An asparagine sat at the heart of this site, on a helix with histidines to one side of it and a greasy patch of leucine, valine and methionine to the other. The target was a bacterial HPt domain-containing protein, and the binder was a nanobody.

Target sequence: MGAKIFGEELAIQKSSEIPKECKRYISHHVRNGLVSIMGAAMRLKDEPGALDDLECCIKHIAVDLEKVGL

Starting nanobody: QVQLVESGGGLAKPGGSLRLSCVATGTIDGAGQKGWYRQAPGKDRELVAEINYYGKTRYADSVKGRFTISRDDAKNAVYLQMSDLKSEDTAVYYCNILLLEIDENGWPLYHYWGQGTRVTVSS

Computed backbone of the complex, before any changes:
Amino acid sequence: MGAKIFGEELAIQKSSEIPKECKRYISHHVRNGLVSIMGAAMRLKDEPGALDDLECCIKHIAVDLEKVGL
Amino acid sequence: QVQLVESGGGLAKPGGSLRLSCVATGTIDGAGQKGWYRQAPGKDRELVAEINYYGKTRYADSVKGRFTISRDDAKNAVYLQMSDLKSEDTAVYYCNILLLEIDENGWPLYHYWGQGTRVTVSS
Repeated sequence: MGAKIFGEELAIQKSSEIPKECKRYISHHVRNGLVSIMGAAMRLKDEPGALDDLECCIKHIAVDLEKVGL
Repeated sequence: QVQLVESGGGLAKPGGSLRLSCVATGTIDGAGQKGWYRQAPGKDRELVAEINYYGKTRYADSVKGRFTISRDDAKNAVYLQMSDLKSEDTAVYYCNILLLEIDENGWPLYHYWGQGTRVTVSS
């Protein structure tokens, strides 16, 4: 990433104030969703259904983030 | 560091069944995409079955309808139920976990492999 968002340094500093259980929830679902996305991406050249799998994983991540107001 | 221990291999007769188990240690939350691969003598390692984080499964054509992959993330385990075994199923079976790690080179994707469990199907 070549550009900073407005207030990025303050946001990083404030991240320690996020409750541990919220960080754990977000980290768990996002990281595991990304693994499934990368697994599907590795199949894109060879399997017609891989794009559908990738899109499904993206939607799952979005749903999991919405559950905590993101 | 993740370590994978396979079990459940052995000798079976054609038409028989075996259940392979793989338990991971060192993994914080038992997550990731998991699978089973096999390697017969003189052949390349091939995918048998995989299951992603959301429970979606994929199978090699040669095992569809006979093998079932499942996962139990509370136990950090993945299983392969093998039914209607055939001589061509004879191979060393390997458990695999695909994990995303974060390091200075970005988000590298790592395959972790067990040491394998031998399955022999013969009359």

That asparagine, target Asn32, met binder Gly32 in CDR1 and Tyr53 in CDR2, while CDR3 covered the target's Leu34, Val35 and Met38. Numbering runs sequentially along each chain, without an antibody scheme. All structures and binding effects here were computed, not measured. Each step made changes to the best nanobody so far, called the reference.

## Step 1: Glycine and histidine

Changing tyrosine 54 to glycine and leucine 100 to histidine made predicted binding far weaker. Binder Tyr54 had rested against target Gly33, Ser36, Cys57 and His60, and binder Leu100 against target Leu34 and Met38. The variant had no reliable pose, so lost packing was only the likely cause.

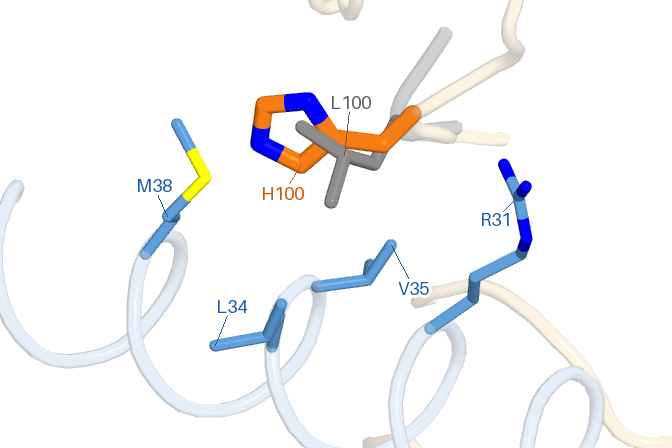
Leucine 100 to histidine, overlaid on the earlier pose, with the old side chain gray, the new one orange and target Arg31, Leu34, Val35 and Met38 blue. Dashes in these pictures mark polar contacts in a single prediction; only those that persist from model to model count as bonds in the text.

## Step 2: Three rings and an acid

With tyrosine 54 to phenylalanine, leucine 98 to tyrosine, leucine 100 to phenylalanine and leucine 109 to glutamate, computed binding went down. The three leucines had covered the target's greasy patch. No dependable structure emerged, but burying a glutamate there would probably be costly.

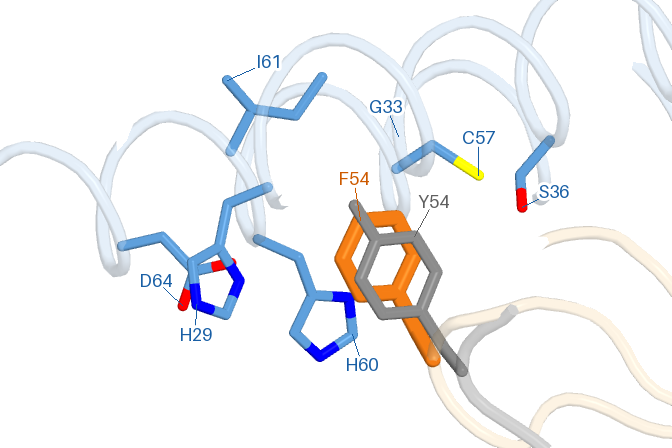
Tyrosine 54 to phenylalanine, near target Gly33, Cys57 and His60.

## Step 3: Two charged side chains

Predicted affinity decreased with arginine 58 to lysine and leucine 109 to glutamate. Binder Arg58 had formed a salt bridge with target Glu47, which the shorter lysine might reach less easily. The new contacts were uncertain, and an acid beside target Met38 was again a suspect.

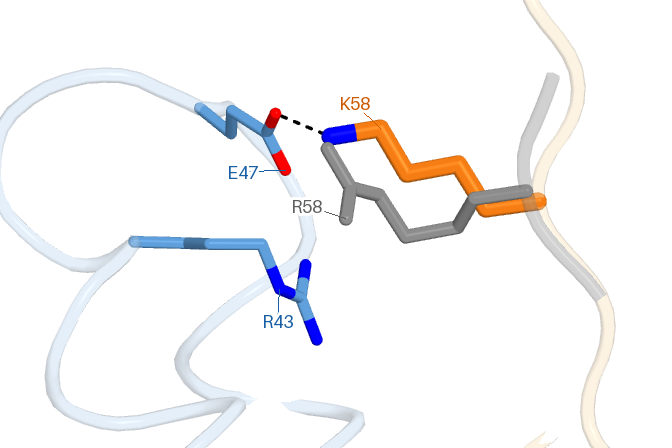
Arginine 58 to lysine, with target Arg43 and Glu47.

## Step 4: Larger residues at 52 and 109

Asparagine 52 to arginine, paired with leucine 109 to phenylalanine, was predicted to weaken binding. The original residues had touched target Ser36 and Met38, respectively. Without a trustworthy pose for their replacements, the contacts did not explain the loss.

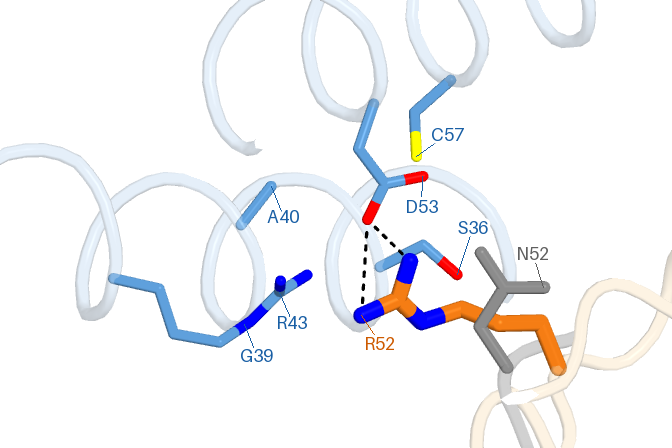
Asparagine 52 to arginine, near target Ser36, Arg43 and Asp53.

## Step 5: Moving a tyrosine

This step combined glycine 32 to tyrosine, tyrosine 53 to phenylalanine and arginine 58 to methionine, and predicted binding was weaker. Binder Tyr53 had hydrogen-bonded to target His28 and His29, which a phenylalanine side chain cannot do in the same way. Although the pose was unresolved, methionine also could not keep the salt bridge to target Glu47.

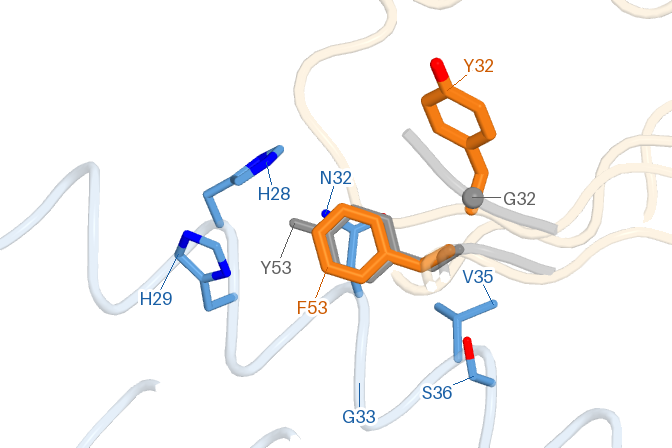
Tyrosine 53 to phenylalanine and glycine 32 to tyrosine, around target His28, His29 and Asn32.

## Step 6: Similar chemistry, different sizes

Aspartate 29 to glutamate, tyrosine 54 to tryptophan, leucine 100 to phenylalanine and isoleucine 102 to valine together lowered predicted affinity. Binder Asp29 had hydrogen-bonded to target His28, and binder Ile102 had leaned on target Arg31. Resizing four contact residues may have spoiled the fit, though no firm pose showed how.

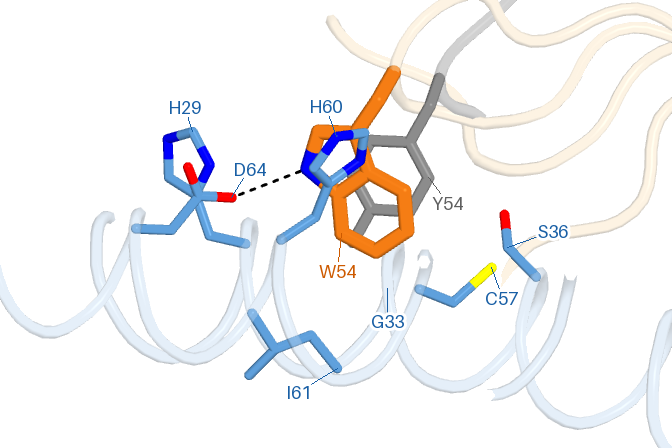
Tyrosine 54 to tryptophan, beside target Gly33, His60 and Ile61.

## Step 7: Rearranging the CDR2 aromatics

After glutamate 50 to tryptophan, tyrosine 53 to histidine and tyrosine 54 to glutamine, computed binding went down sharply. Binder Glu50 had only grazed target Arg43, whereas the tyrosines had spanned the target from His28 to His60. Their removal was the likelier cause, but the variant could not be placed reliably.

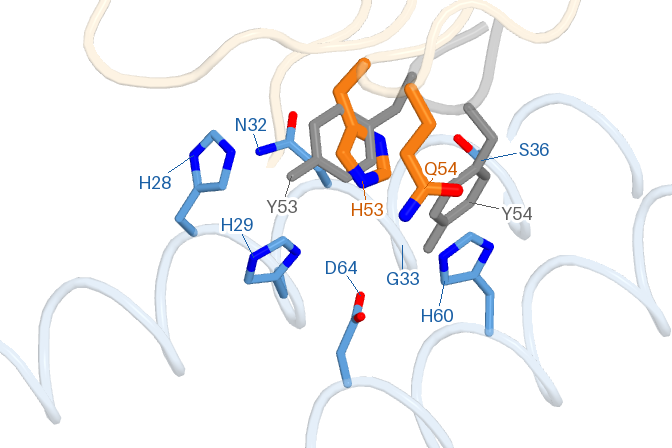
Tyrosine 53 to histidine and tyrosine 54 to glutamine, with target His28, Asn32 and His60.

## Step 8: Polar replacements

Predicted binding was much weaker with asparagine 52 to histidine, tyrosine 54 to glutamine, arginine 58 to tyrosine and leucine 98 to serine. The binder gave up its ring against target Gly33, its charge opposite target Glu47 and a hydrophobic partner for target Val35. With the new geometry unclear, any of these could have contributed.

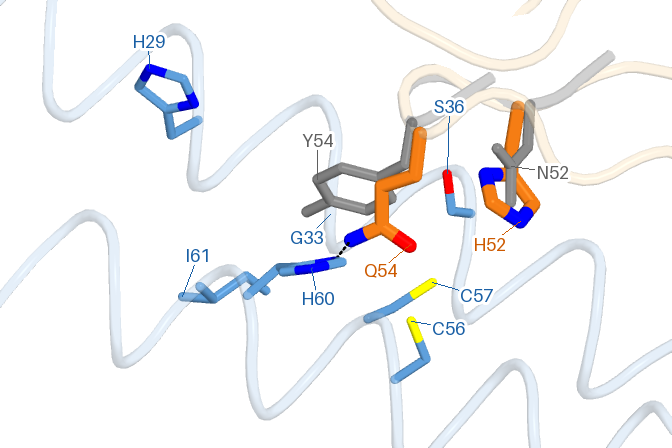
Tyrosine 54 to glutamine and asparagine 52 to histidine, near target Gly33, Ser36 and Cys57.

## Step 9: A charge reversal and added bulk

The changes were asparagine 52 to leucine, arginine 58 to glutamate, leucine 98 to tyrosine and leucine 109 to phenylalanine, and predicted affinity decreased. Binder Arg58 had lain near both Arg43 and Glu47 of the target, so reversing its charge may have traded one repulsion for another. How the new rings met target Val35 and Met38 remained uncertain.

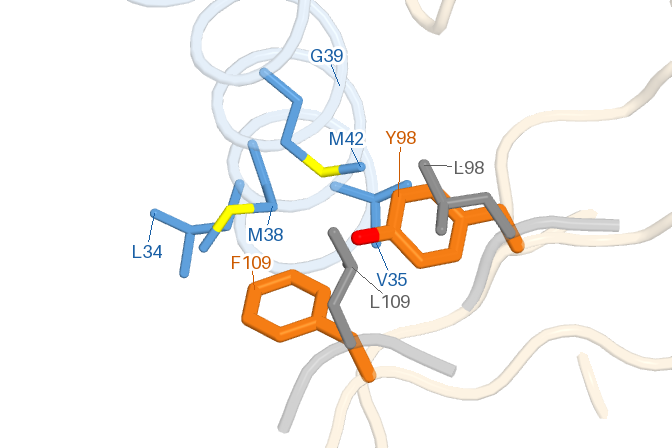
Leucine 109 to phenylalanine and leucine 98 to tyrosine, by target Val35 and Met38.

## Step 10: Two serines in CDR2

Aspartate 29 to asparagine, asparagine 52 to serine, tyrosine 54 to serine and leucine 99 to isoleucine were predicted to weaken binding greatly. No convincing pose resulted, but serine was presumably too small to replace the tyrosine ring against target Gly33, Cys57 and His60.

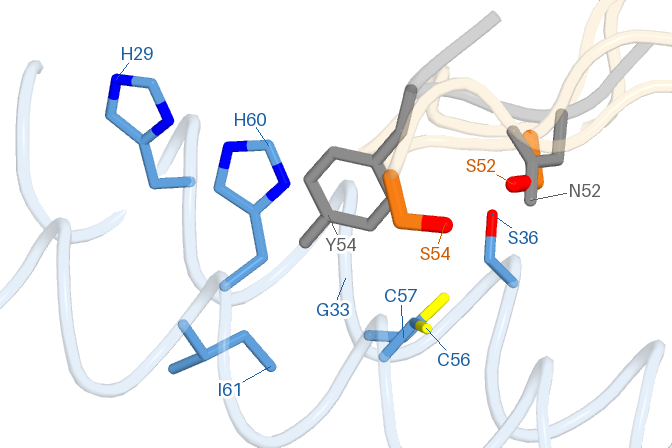
Tyrosine 54 to serine and asparagine 52 to serine, facing target Ser36, Cys57 and His60.

## Step 11: Proline and arginine

Computed binding went down with aspartate 29 to proline and leucine 100 to arginine. Proline lacked the group that had bonded to target His28, and arginine probably suited target Leu34 and Met38 poorly, though its placement was unknown. The starting design was still the reference.

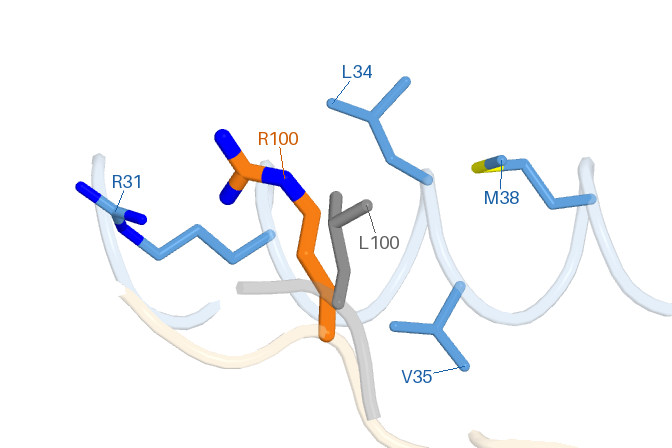
Leucine 100 to arginine, near target Arg31, Leu34 and Met38.

## Step 12: Leucines for glycines

Glycine 30 to leucine, glycine 55 to leucine and leucine 109 to phenylalanine increased predicted affinity, and this became the reference. Binder Leu30 gained a contact with target Arg31, while binder Leu55 found no steady partner. Binder Phe109 reached target Val35 as well as Met38, although binder Leu100 let go of that methionine and binder Trp107 left target Leu34.

Broader packing plausibly helped. However, Phe109 had also appeared in the losses of steps 4 and 9, so it could not take the credit alone.

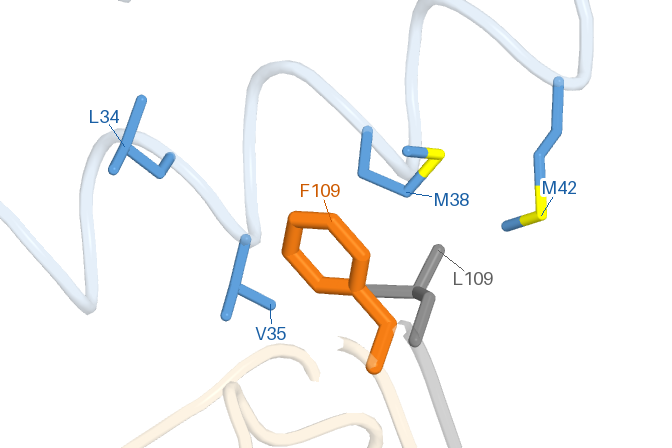
Leucine 109 to phenylalanine, with target Leu34, Val35, Met38 and Met42.

## Step 13: Changes in all three loops

With glycine 32 to proline, glutamate 50 to tryptophan, leucine 99 to isoleucine and glutamate 101 to aspartate, predicted binding was far weaker. Of these, only binder Gly32 had made a substantial contact, a backbone hydrogen bond to target Asn32. Proline restricts the backbone and lacks an amide hydrogen, a possible explanation that no reliable pose confirmed.

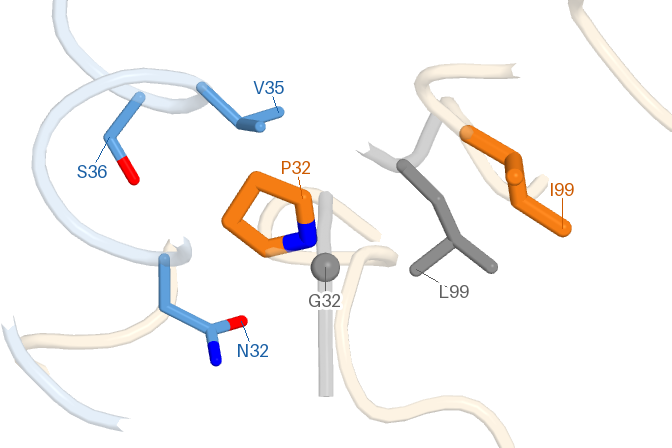
Glycine 32 to proline and leucine 99 to isoleucine, near target Asn32 and Val35.

## Step 14: One proline in, one out

Lysine 56 to arginine, threonine 57 to proline and proline 108 to alanine decreased predicted affinity. Binder Lys56 had formed a salt bridge with target Asp53, but the arginine made no lasting contact, perhaps because the neighboring proline reshaped the loop. Gains elsewhere, including a hydrogen bond from binder Tyr54 to target Asp64, apparently did not compensate.

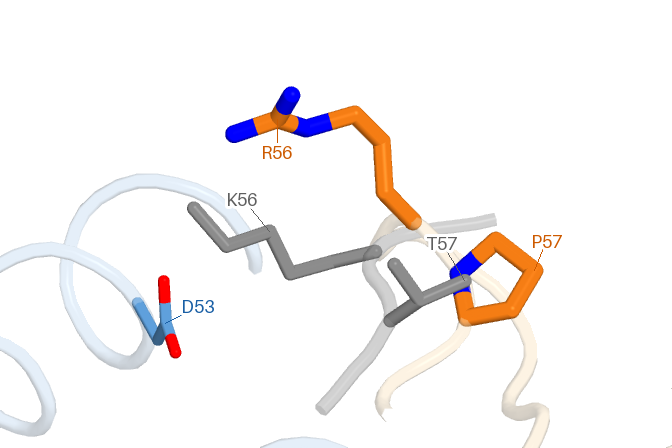
Lysine 56 to arginine and threonine 57 to proline, with target Asp53.

## Step 15: An acid and a base

Glycine 32 to glutamate and asparagine 52 to arginine were predicted to strengthen binding, and both were carried forward. Binder Glu32 kept the backbone bond to target Asn32, packed against it and target His28, and hydrogen-bonded to that histidine, which lost its bond to binder Tyr53.

Binder Arg52 exchanged contact with target Ser36 for a salt bridge to target Asp53, despite the nearby positive charge of target Arg43. The same arginine had been part of the loss in step 4, so its value may have depended on the accompanying changes.

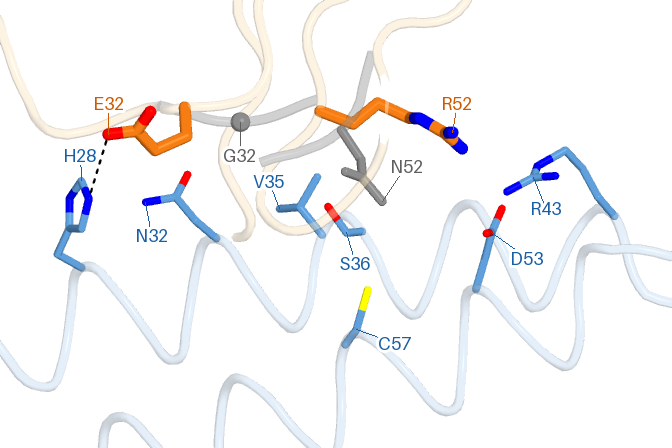
Glycine 32 to glutamate and asparagine 52 to arginine, with target His28, Asn32, Arg43 and Asp53.

## Step 16: Redistributing CDR1 charges

Computed binding fell steeply after aspartate 29 to arginine, glutamate 32 to asparagine, glutamine 33 to glutamate and leucine 55 to isoleucine. Binder Arg29 sat near the like charge of target Arg31, and binder position 32 lost its hold on target His28. Binder Leu55 had by now settled against target Asp53, Cys56 and Cys57, and isoleucine swapped Cys56 for target Ser36. These shifts seemingly outweighed new salt bridges from binder Glu33 and Glu50 to target Arg43.

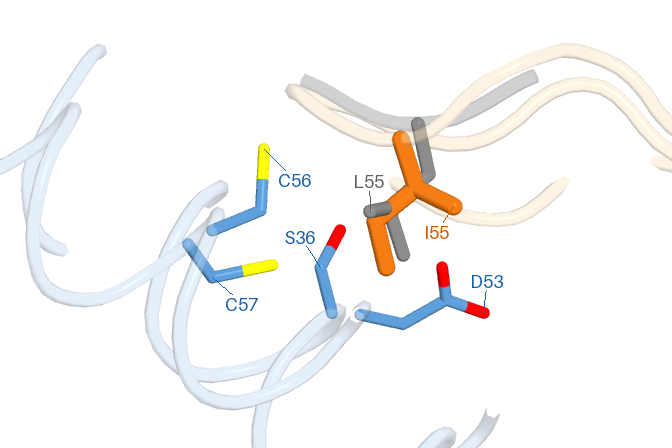
Leucine 55 to isoleucine, among target Ser36, Asp53, Cys56 and Cys57.

## Step 17: Nonpolar replacements

Tyrosine 53 to methionine, tyrosine 54 to phenylalanine, leucine 55 to isoleucine and leucine 99 to phenylalanine brought a large decrease in predicted affinity. In the reference, the two tyrosines hydrogen-bonded to target His29 and Asp64, respectively. The variant's pose was uncertain, but the result suggested that greasy bulk alone was insufficient here.

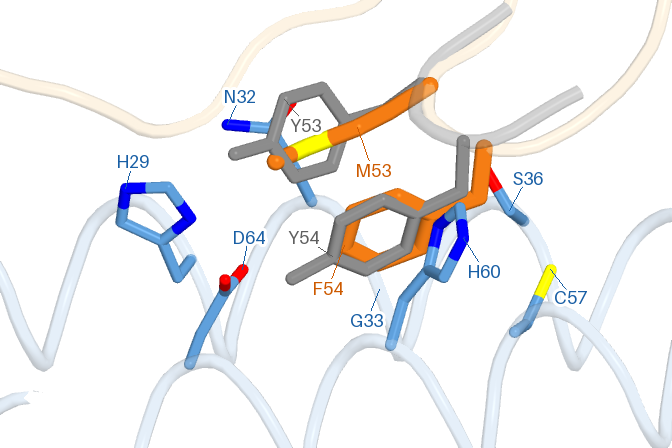
Tyrosine 54 to phenylalanine and tyrosine 53 to methionine, near target His29, His60 and Asp64.

## Step 18: Two asparagines in CDR2

Predicted binding was much weaker following tyrosine 54 to asparagine, leucine 55 to asparagine, leucine 98 to phenylalanine and leucine 100 to valine. Small amides probably could not replace the packing along target Cys56, Cys57, His60 and Ile61, though there was no dependable structure to check.

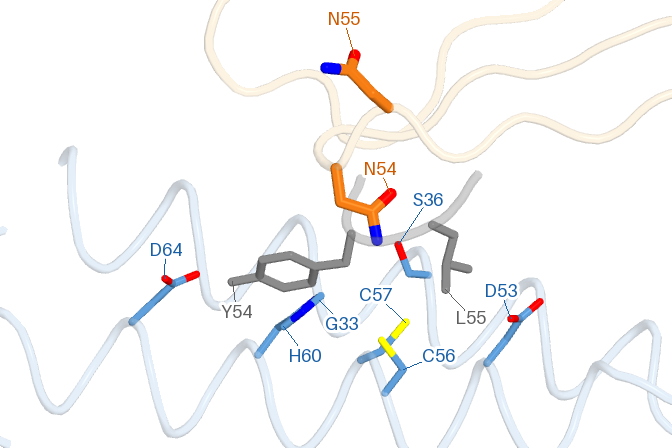
Tyrosine 54 to asparagine and leucine 55 to asparagine, beside target Cys56, Cys57 and His60.

## Step 19: Resizing CDR1 and CDR3 residues

With isoleucine 28 to glycine, glutamine 33 to threonine, leucine 98 to phenylalanine and leucine 99 to isoleucine, computed binding went up, and all four were kept. Binder Phe98 retained contact with target Val35 and added target Met38, while the other three positions gained no partners. The backbone bond from binder Leu30 to target Asn32 passed to binder Asp29, and binder Tyr53 regained its bond to target His28.

Wider coverage of the greasy patch and a resettled CDR1 may both have helped, although Phe98 had not rescued step 18.

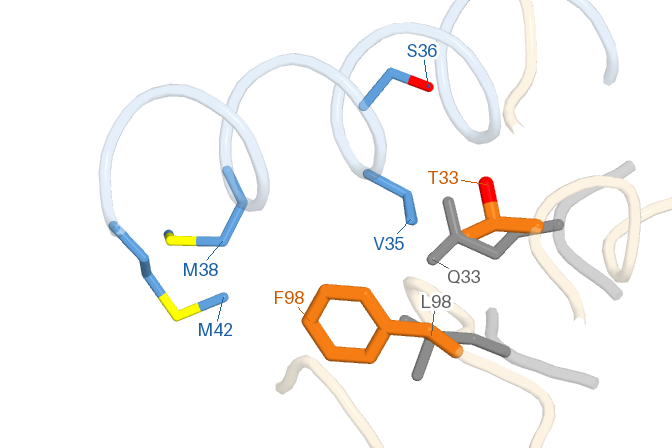
Glutamine 33 to threonine and leucine 98 to phenylalanine, with target Val35 and Met38.

## What this target wanted

The design from step 19 was the best overall, with far stronger predicted binding than the start and a moderately confident modelled interface.

Final nanobody: QVQLVESGGGLAKPGGSLRLSCVATGTGDLAETKGWYRQAPGKDRELVAEIRYYLKTRYADSVKGRFTISRDDAKNAVYLQMSDLKSEDTAVYYCNIFILEIDENGWPFYHYWGQGTRVTVSS

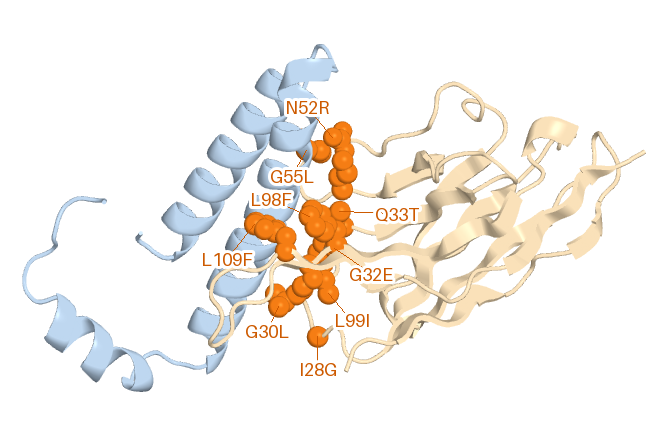
The final complex, with the target pale blue, the binder pale orange and side chains that differ from the start as orange spheres.

The predictions favored tyrosines at binder positions 53 and 54, combining ring packing with hydrogen bonds to target His28, His29 and Asp64. They also favored hydrophobic cover for target Leu34, Val35 and Met38, supplied by binder Phe98, Leu100 and Phe109. Around this core, binder Glu32 held target Asn32 through its backbone, binder Leu30 and Leu55 added packing, and binder Arg52 and Arg58 paired with target Asp53 and Glu47.

Changes always came in groups, so these preferences were inferences. Every variant that replaced binder Tyr53, Tyr54, Arg58 or Leu100 lost predicted affinity, and the loss was always large when position 54 had no ring. The predictions also argued against charged side chains facing the greasy patch, proline at binder position 32 and a positive charge beside target Arg31.